The target is a DUF2249 domain-containing protein from Pseudomonadota, and the sequence used here may be just one domain of it. Our binder is a nanobody, numbered sequentially along its chain rather than by an antibody scheme.

Target: MSNAASVIDVRTIAPFERHARIFGQLDALAAGQSLQIVNDHDPVPLHMQLEGRAPGQFQWTYLRSGPDLWQIEITKKATAQAEDSCCSGGACCG

Starting nanobody: QVQLVESGGGLVQVGGSLRLSCVVSGSLFSISIVGWYRQAPGKRREMVADILPNGATKYAGSVKGRFTISRDNAKKTSYLQMNNVKPEDTGVYYCRLQYLTIYWGQGTQVTVSS

Structure prediction before any mutation:
């Protein structure tokens, strides 16, 4: 499957819905999948929120850097897949 | 909704000091960039200072070392401390809140008299 990105044009979304729409899609990404954000300004605070919420799990790439149009690709990383230890709940260890 | 209310503007003597305040309603303050911009008559609105959610600051070169931006997340308030003011600091000062949407206040007039 190609890693074709979904696109959210933030400019078309009501301000109160923007955060939930973006994070809803980010939470649904599988490893290697991407979301593109189109906005009328650099969404630096979104980047900071993403790194605070899910450190190291996403790649942030500017596809277009203003001044009038900003486009960012956010890719879910294929990070370490092994469950770290078998110490949570009995199901994984028995 | 988000509302931004600036205060603290007025007349100040050259070399004097003034503190501007911006009170922001709503829940976005702590996760947003807060900024101060200014506009003199017949000129474009220009950035003066920004403060990021983590407290990092940026300043226009013309005010660096003289102005200090700060934020108080508990009070949802940003301050711009203006020291050693100059005639070229005269203008309307606007508070700006930036997250996924940019919001502006109505502005407060600062006039530097010689």
């Amino acid at each position: 499957m190609s890693n074709a990105a979904s696109v959210i044009d933030v400019r078309t979304i009501a301000p109160f819905e923007r955060h939930a729409r973006i994070f809803g899609q980010l939470d649904a990404l599988a490893a290697g999948q991407s979301l593109q954000i189109v906005n009328d300004h650099d969404p630096v605070p979104l980047h900071m929120q993403l790194e605070g919420r899910a450190p190291g799990q996403f790649q942030w790439t500017y596809l277009r850097s203003g001044p009038d149009l900003w486009q960012i690709e956010i890719t879910k990383k294929a990070t370490a897949q092994a469950e770290d230890s078998c110490c949570s709940g009995g199901a994984c260890c028995g | 909704q988000v509302q931004l209310v600036e205060s603290g503007g007025g007349l100040v003597q050259v070399g004097g000091s003034l503190r501007l305040s911006c009170v922001v309603s709503g829940s976005l303050f702590s996760i947003s960039i807060v900024g101060w911009y200014r506009q003199a008559p017949g000129k474009r609105r220009e950035m003066v200072a920004d403060i990021l959610p983590n407290g990092a600051t940026k300043y226009a070169g013309s005010v660096k070392g003289r102005f200090t931006i700060s934020r108080d997340n508990a009070k949802k308030t940003s301050y711009l401390q203006m020291n050693n003011v100059k005639p070229e600091d005269t203008g309307v000062y606007y508070c700006r809140l930036q997250y996924l949407t940019i919001y502006w206040g109505q502005g407060t007039q600062v006039t530097v008299s010689s």

The site is mostly helical, taking in target residues V10, P15, F16, R18, H19, I22, F23 and V44 through Q49, alongside N39 on a strand and H41 and P43 in loops. Every structure and outcome here is computed, with no affinity measured. Each variant is built on the baseline, the best design so far, and compared with it.

Binder L52 in CDR2 rests on target M48. In CDR3, L100 contacts target R18, H19, I22 and L46, and I102 lies against target H41. Is a variant with L52->F, L100->I and I102->L predicted to retain less affinity than the baseline?

Result: No, about the same, so the baseline stays. All three keep their partners, while I100 adds target V10 and moves its backbone hydrogen bond from target R18 to N39 and H41. These hydrophobic swaps may each be tolerated, or their effects may cancel.

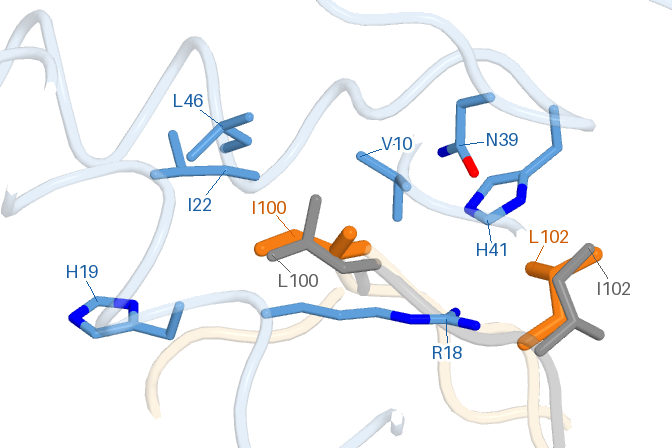
L100->I and I102->L near target R18, I22, H41 and L46, with old side chains gray, new ones orange and target residues blue. Only one of the repeated predictions is pictured each time, with dashes for its possible hydrogen bonds; the text goes by what most predictions agree on, which may be fewer bonds.

Next along CDR3, T101 touches target P15 and hydrogen-bonds to target R18. What verdict would you give T101->H?

Result: Favourable; predicted binding goes up, and H101 joins the baseline. It loses the hydrogen bond but keeps the proline contact, perhaps because a flat ring sits better against proline.

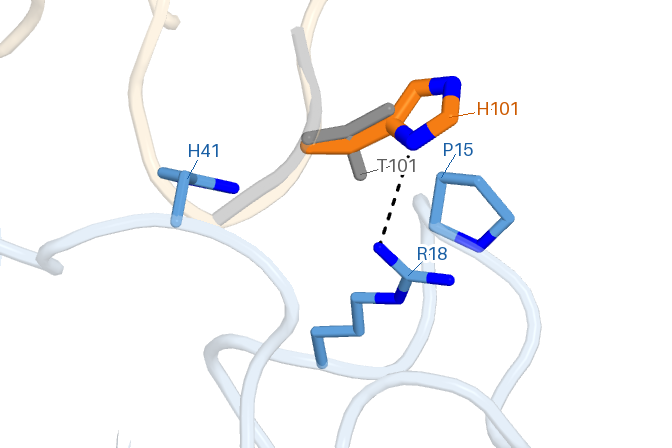
T101->H with target P15, R18 and H41.

Binder L100 nestles among target R18, H19, I22 and L46. Is binding gained or reduced with L100->F?

Result: Sharply reduced in the model. F100 keeps those neighbours and reaches target V10, so lost contacts aren't the explanation. The rigid ring may fit the space poorly.

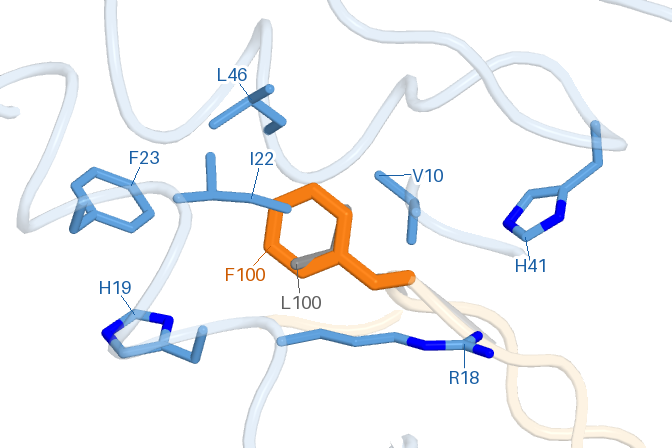
L100->F with target V10, R18, I22 and L46.

CDR3's Y99 lies against target H19, P45 and L46, hydrogen-bonding to H19 and, through its backbone, to H41. Should Y99->F bind worse than the baseline?

Result: Yes, it is predicted to be far worse. F99 still meets target H19 and P45 but loses L46 and both hydrogen bonds. Since the mutation removes only a hydroxyl, that group probably anchors the ring.

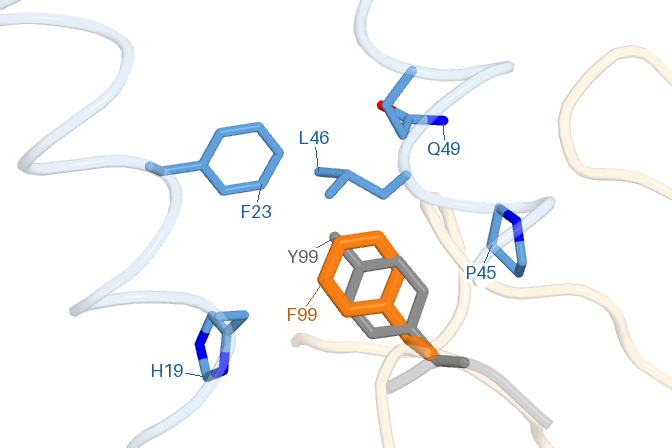
Y99->F with target H19, P45 and L46.

In CDR1, I31 leans on target Q49. Does I31->R retain less affinity?

Result: Yes, far less is expected, and the model finds no reliable way to dock the variant. A long, charged side chain may not suit this spot, though no contacts can confirm that.

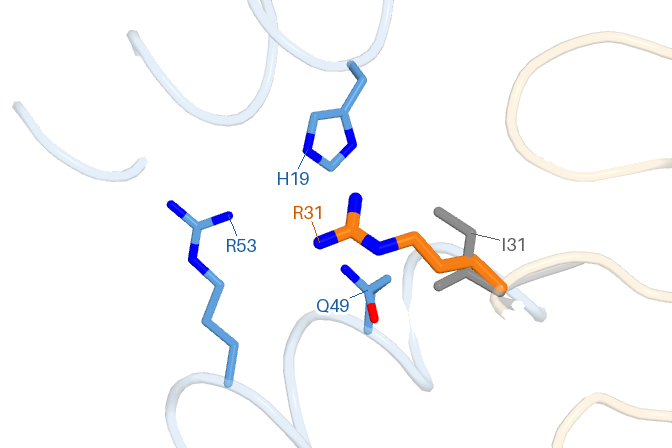
I31->R overlaid on the baseline's pose, with target H19, Q49 and R53.

CDR3's Q98 touches target H41 and hydrogen-bonds to the backbone of target D42. How would you rate Q98->D?

Result: Favourable; modelled binding rises, and D98 is carried forward. It hydrogen-bonds directly to target H41, while binder Y99 gives up its backbone bond to that residue. A short carboxylate plausibly makes a better partner for the histidine.

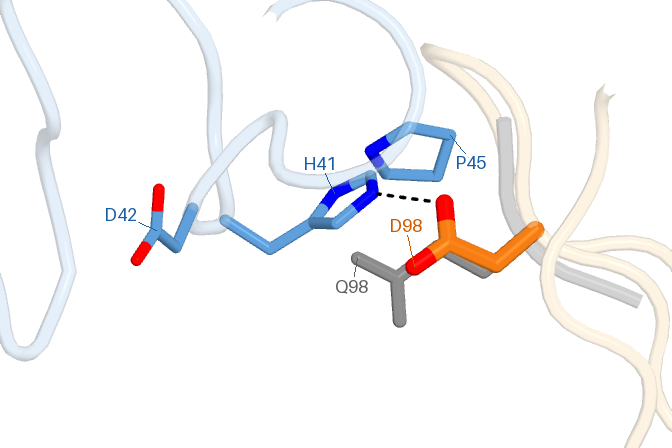
Q98->D with target H41, D42 and P45.

With binder D98 now bonded to target H41, does D98->S gain or lose binding?

Result: It loses predicted binding. S98 only grazes target H41 and P45. Binder Y99 and H101 pick up hydrogen bonds to target H41 and R18, but these apparently cannot replace the aspartate's.

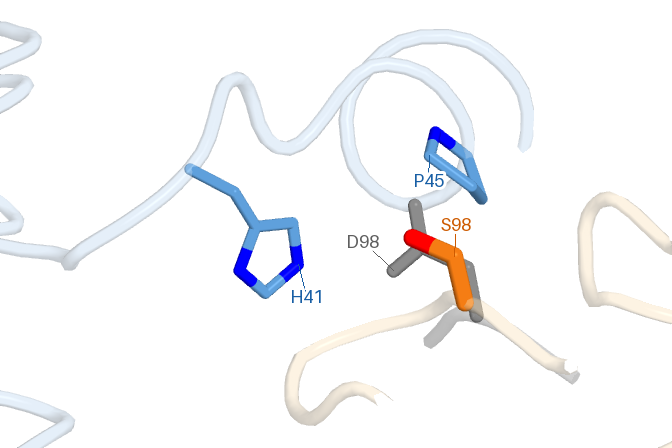
D98->S with target H41 and P45.

CDR2's P53 sits against target M48. Would you expect P53->Y to bind worse?

Result: Yes, much worse by prediction. Y53 keeps the contact and adds a hydrogen bond to the backbone of target M48, so the contacts don't explain the drop. Proline may be holding the loop in shape.

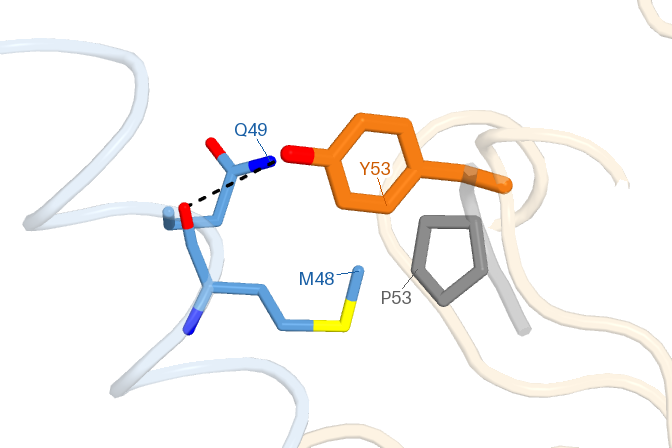
P53->Y with target M48 and Q49.

Binder Y99 hydrogen-bonds to target H19 and lies against both H19 and P45. Does Y99->D leave the nanobody with less affinity?

Result: Yes, the computed loss is large. D99 barely reaches the target, and binder D98 stops packing against target H41. Together with Y99->F, this suggests the position needs both the ring and its hydroxyl.

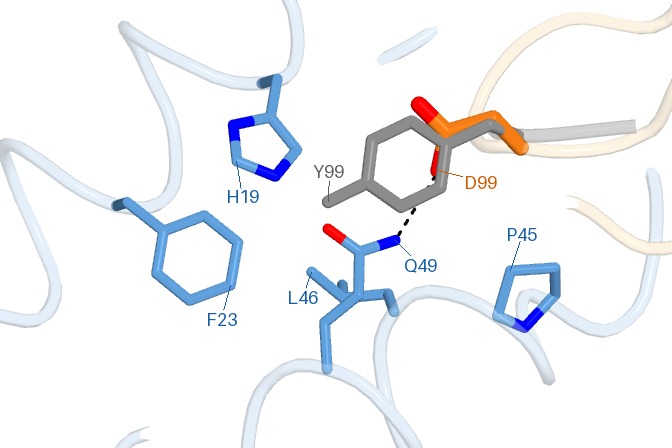
Y99->D with target H19, P45 and L46.

Binder D98 holds target H41, Y99 holds target H19 and P45, and L100 meets target R18, I22 and L46. What is your verdict on D98->V, Y99->R and L100->T together?

Result: Strongly unfavourable for predicted binding. The nanobody adopts a different pose, with these residues meeting target Q59 through Y62 and S65. Removing three anchors at once probably costs it the original site, though no one mutation can be blamed.

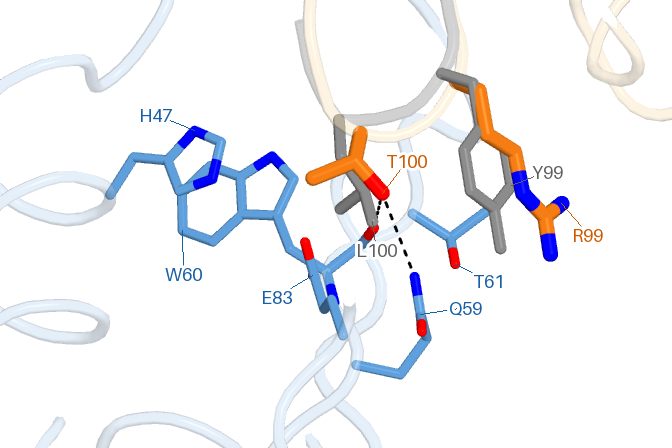
L100->T and Y99->R, with the baseline overlaid on the variant's pose, near target Q59, W60 and T61.

Binder L100 touches target R18, I22 and L46, and its backbone bonds to R18. Is binding gained or reduced with L100->Q?

Result: Greatly reduced in the prediction, with no dependable pose. A polar amide is probably a poor match for the greasy target I22 and L46.

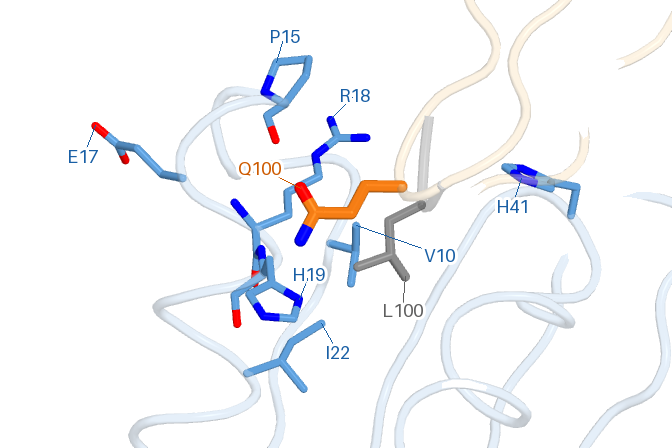
L100->Q overlaid on the baseline's pose, with target R18, H19 and I22.

Starting from the same leucine and its contacts, should L100->V bind worse?

Result: Yes, it should bind far worse, according to the model. V100 keeps leucine's partners and adds target V10, so the contacts alone don't account for this. The shorter side chain may fill the pocket less snugly.

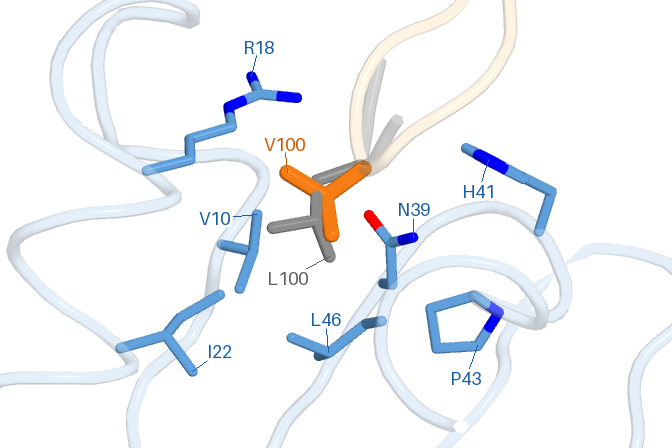
L100->V with target V10, R18, I22 and L46.

Does L100->W, in that same pocket by target I22 and L46, retain less affinity?

Result: Yes, predicted affinity falls steeply, and no convincing pose emerges. Like phenylalanine, tryptophan may simply be too bulky.

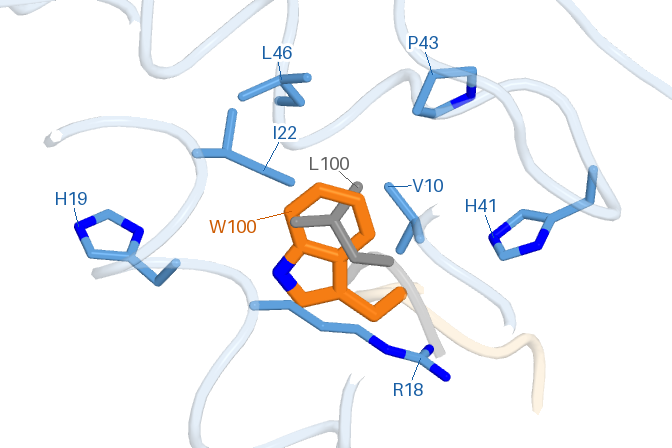
L100->W with target R18, H19, I22 and L46.

Binder H101 rests on target P15. How would you judge H101->T in a baseline that now carries D98?

Result: Unfavourable; computed binding goes down. T101 keeps the proline contact and restores the hydrogen bond to target R18, yet histidine wins again. Its fit seems to matter more than that bond.

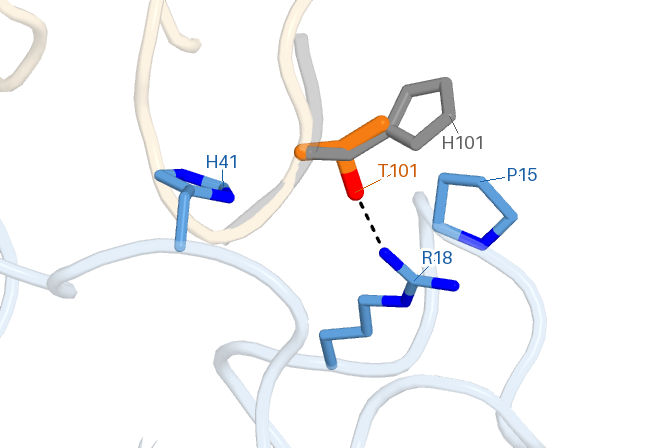
H101->T with target P15, R18 and H41.

CDR1's I33 contacts target V44 and P45, CDR2's K58 has no lasting target contact, and H101 meets target P15. Does combining I33->L, K58->R and H101->T gain or lose binding?

Result: It loses a great deal in the model. L33 only brushes target P45, R58 makes no stable contact, and T101 again bonds to target R18. H101->T alone costs less, so the lost packing at binder position 33 is a likely contributor, although it isn't isolated.

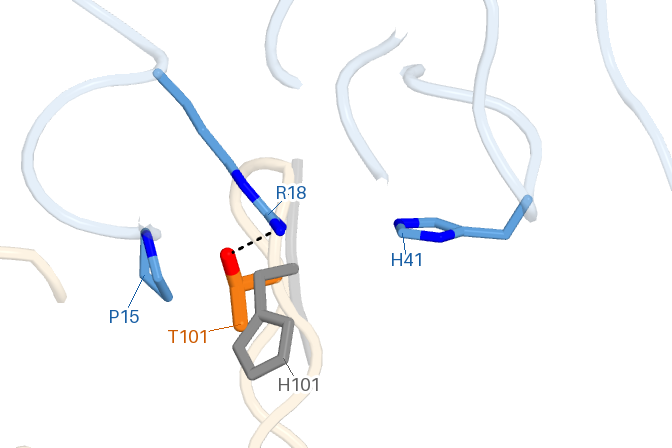
H101->T in the combined variant, with target P15, R18 and H41.

In CDR1, L28 makes no consistent target contact and S32 skims target P45, while CDR3's I102 lies against target H41. Should L28->I, S32->A and I102->F together bind worse?

Result: No, they are predicted to bind better, and all three enter the baseline. Each position's contacts are essentially unchanged. The F102 ring might pair well with target H41, or the CDR1 mutations might settle their loop, but we can't separate these effects.

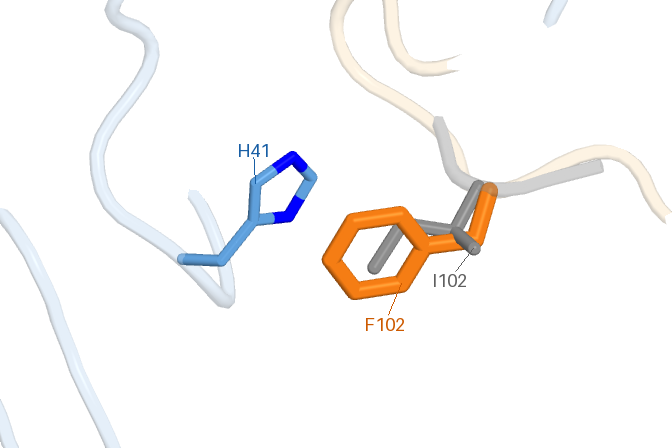
I102->F with target H41.

Binder L52 touches target M48, L100 meets target R18, I22 and L46, and H101 rests on target P15. Does a variant with L52->I, L100->V and H101->S retain less affinity?

Result: Yes, far less is predicted, and the model cannot place it with confidence. L100->V is already very costly alone, which may be explanation enough; the other mutations' shares are unknown.

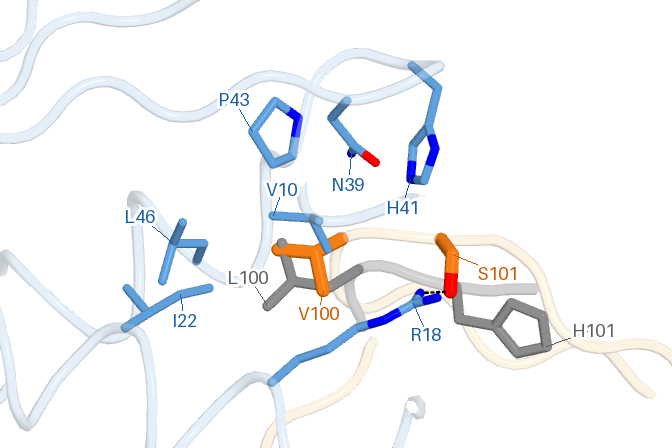
L100->V and H101->S with target R18, I22, H41 and L46.

The best design overall carries L28->I, S32->A, Q98->D, T101->H and I102->F. It is predicted to bind far better than the start, with a confidently modelled interface in which binder Q1 and Y103 also touch target F16 and P15, respectively.

Final nanobody: QVQLVESGGGLVQVGGSLRLSCVVSGSIFSIAIVGWYRQAPGKRREMVADILPNGATKYAGSVKGRFTISRDNAKKTSYLQMNNVKPEDTGVYYCRLDYLHFYWGQGTQVTVSS

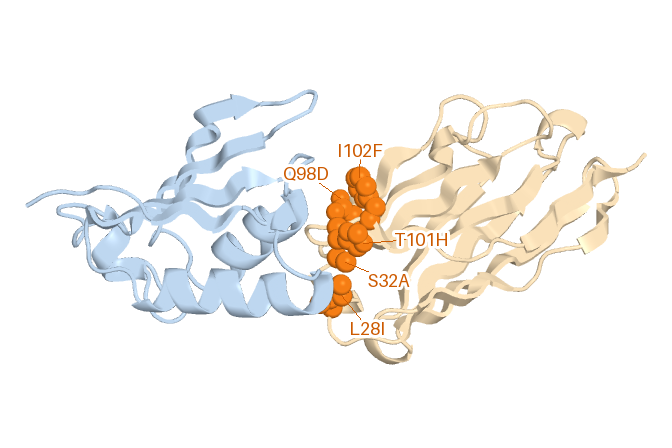
The final complex, with the target pale blue, the binder pale orange and side chains that differ from the start as orange spheres.

So what does this target want? The predictions favor an interface carried by CDR3: aspartate at binder position 98 to bond with target H41, tyrosine at 99 for target H19 and P45, a leucine-sized aliphatic side chain at 100 for target I22 and L46, and histidine at 101 against target P15. Phenylalanine at 102 suits target H41, though its support comes only from a combined variant. Around that core, they favor keeping binder I31 on target Q49, I33 on target V44 and P45, and P53 on target M48.

They disfavor losing the hydroxyl or ring at binder position 99, making 100 smaller, polar or aromatic, and putting arginine at 31 or tyrosine at 53. They also warn against chasing extra contacts, since several variants gain a hydrogen bond or a neighbour and still lose predicted binding.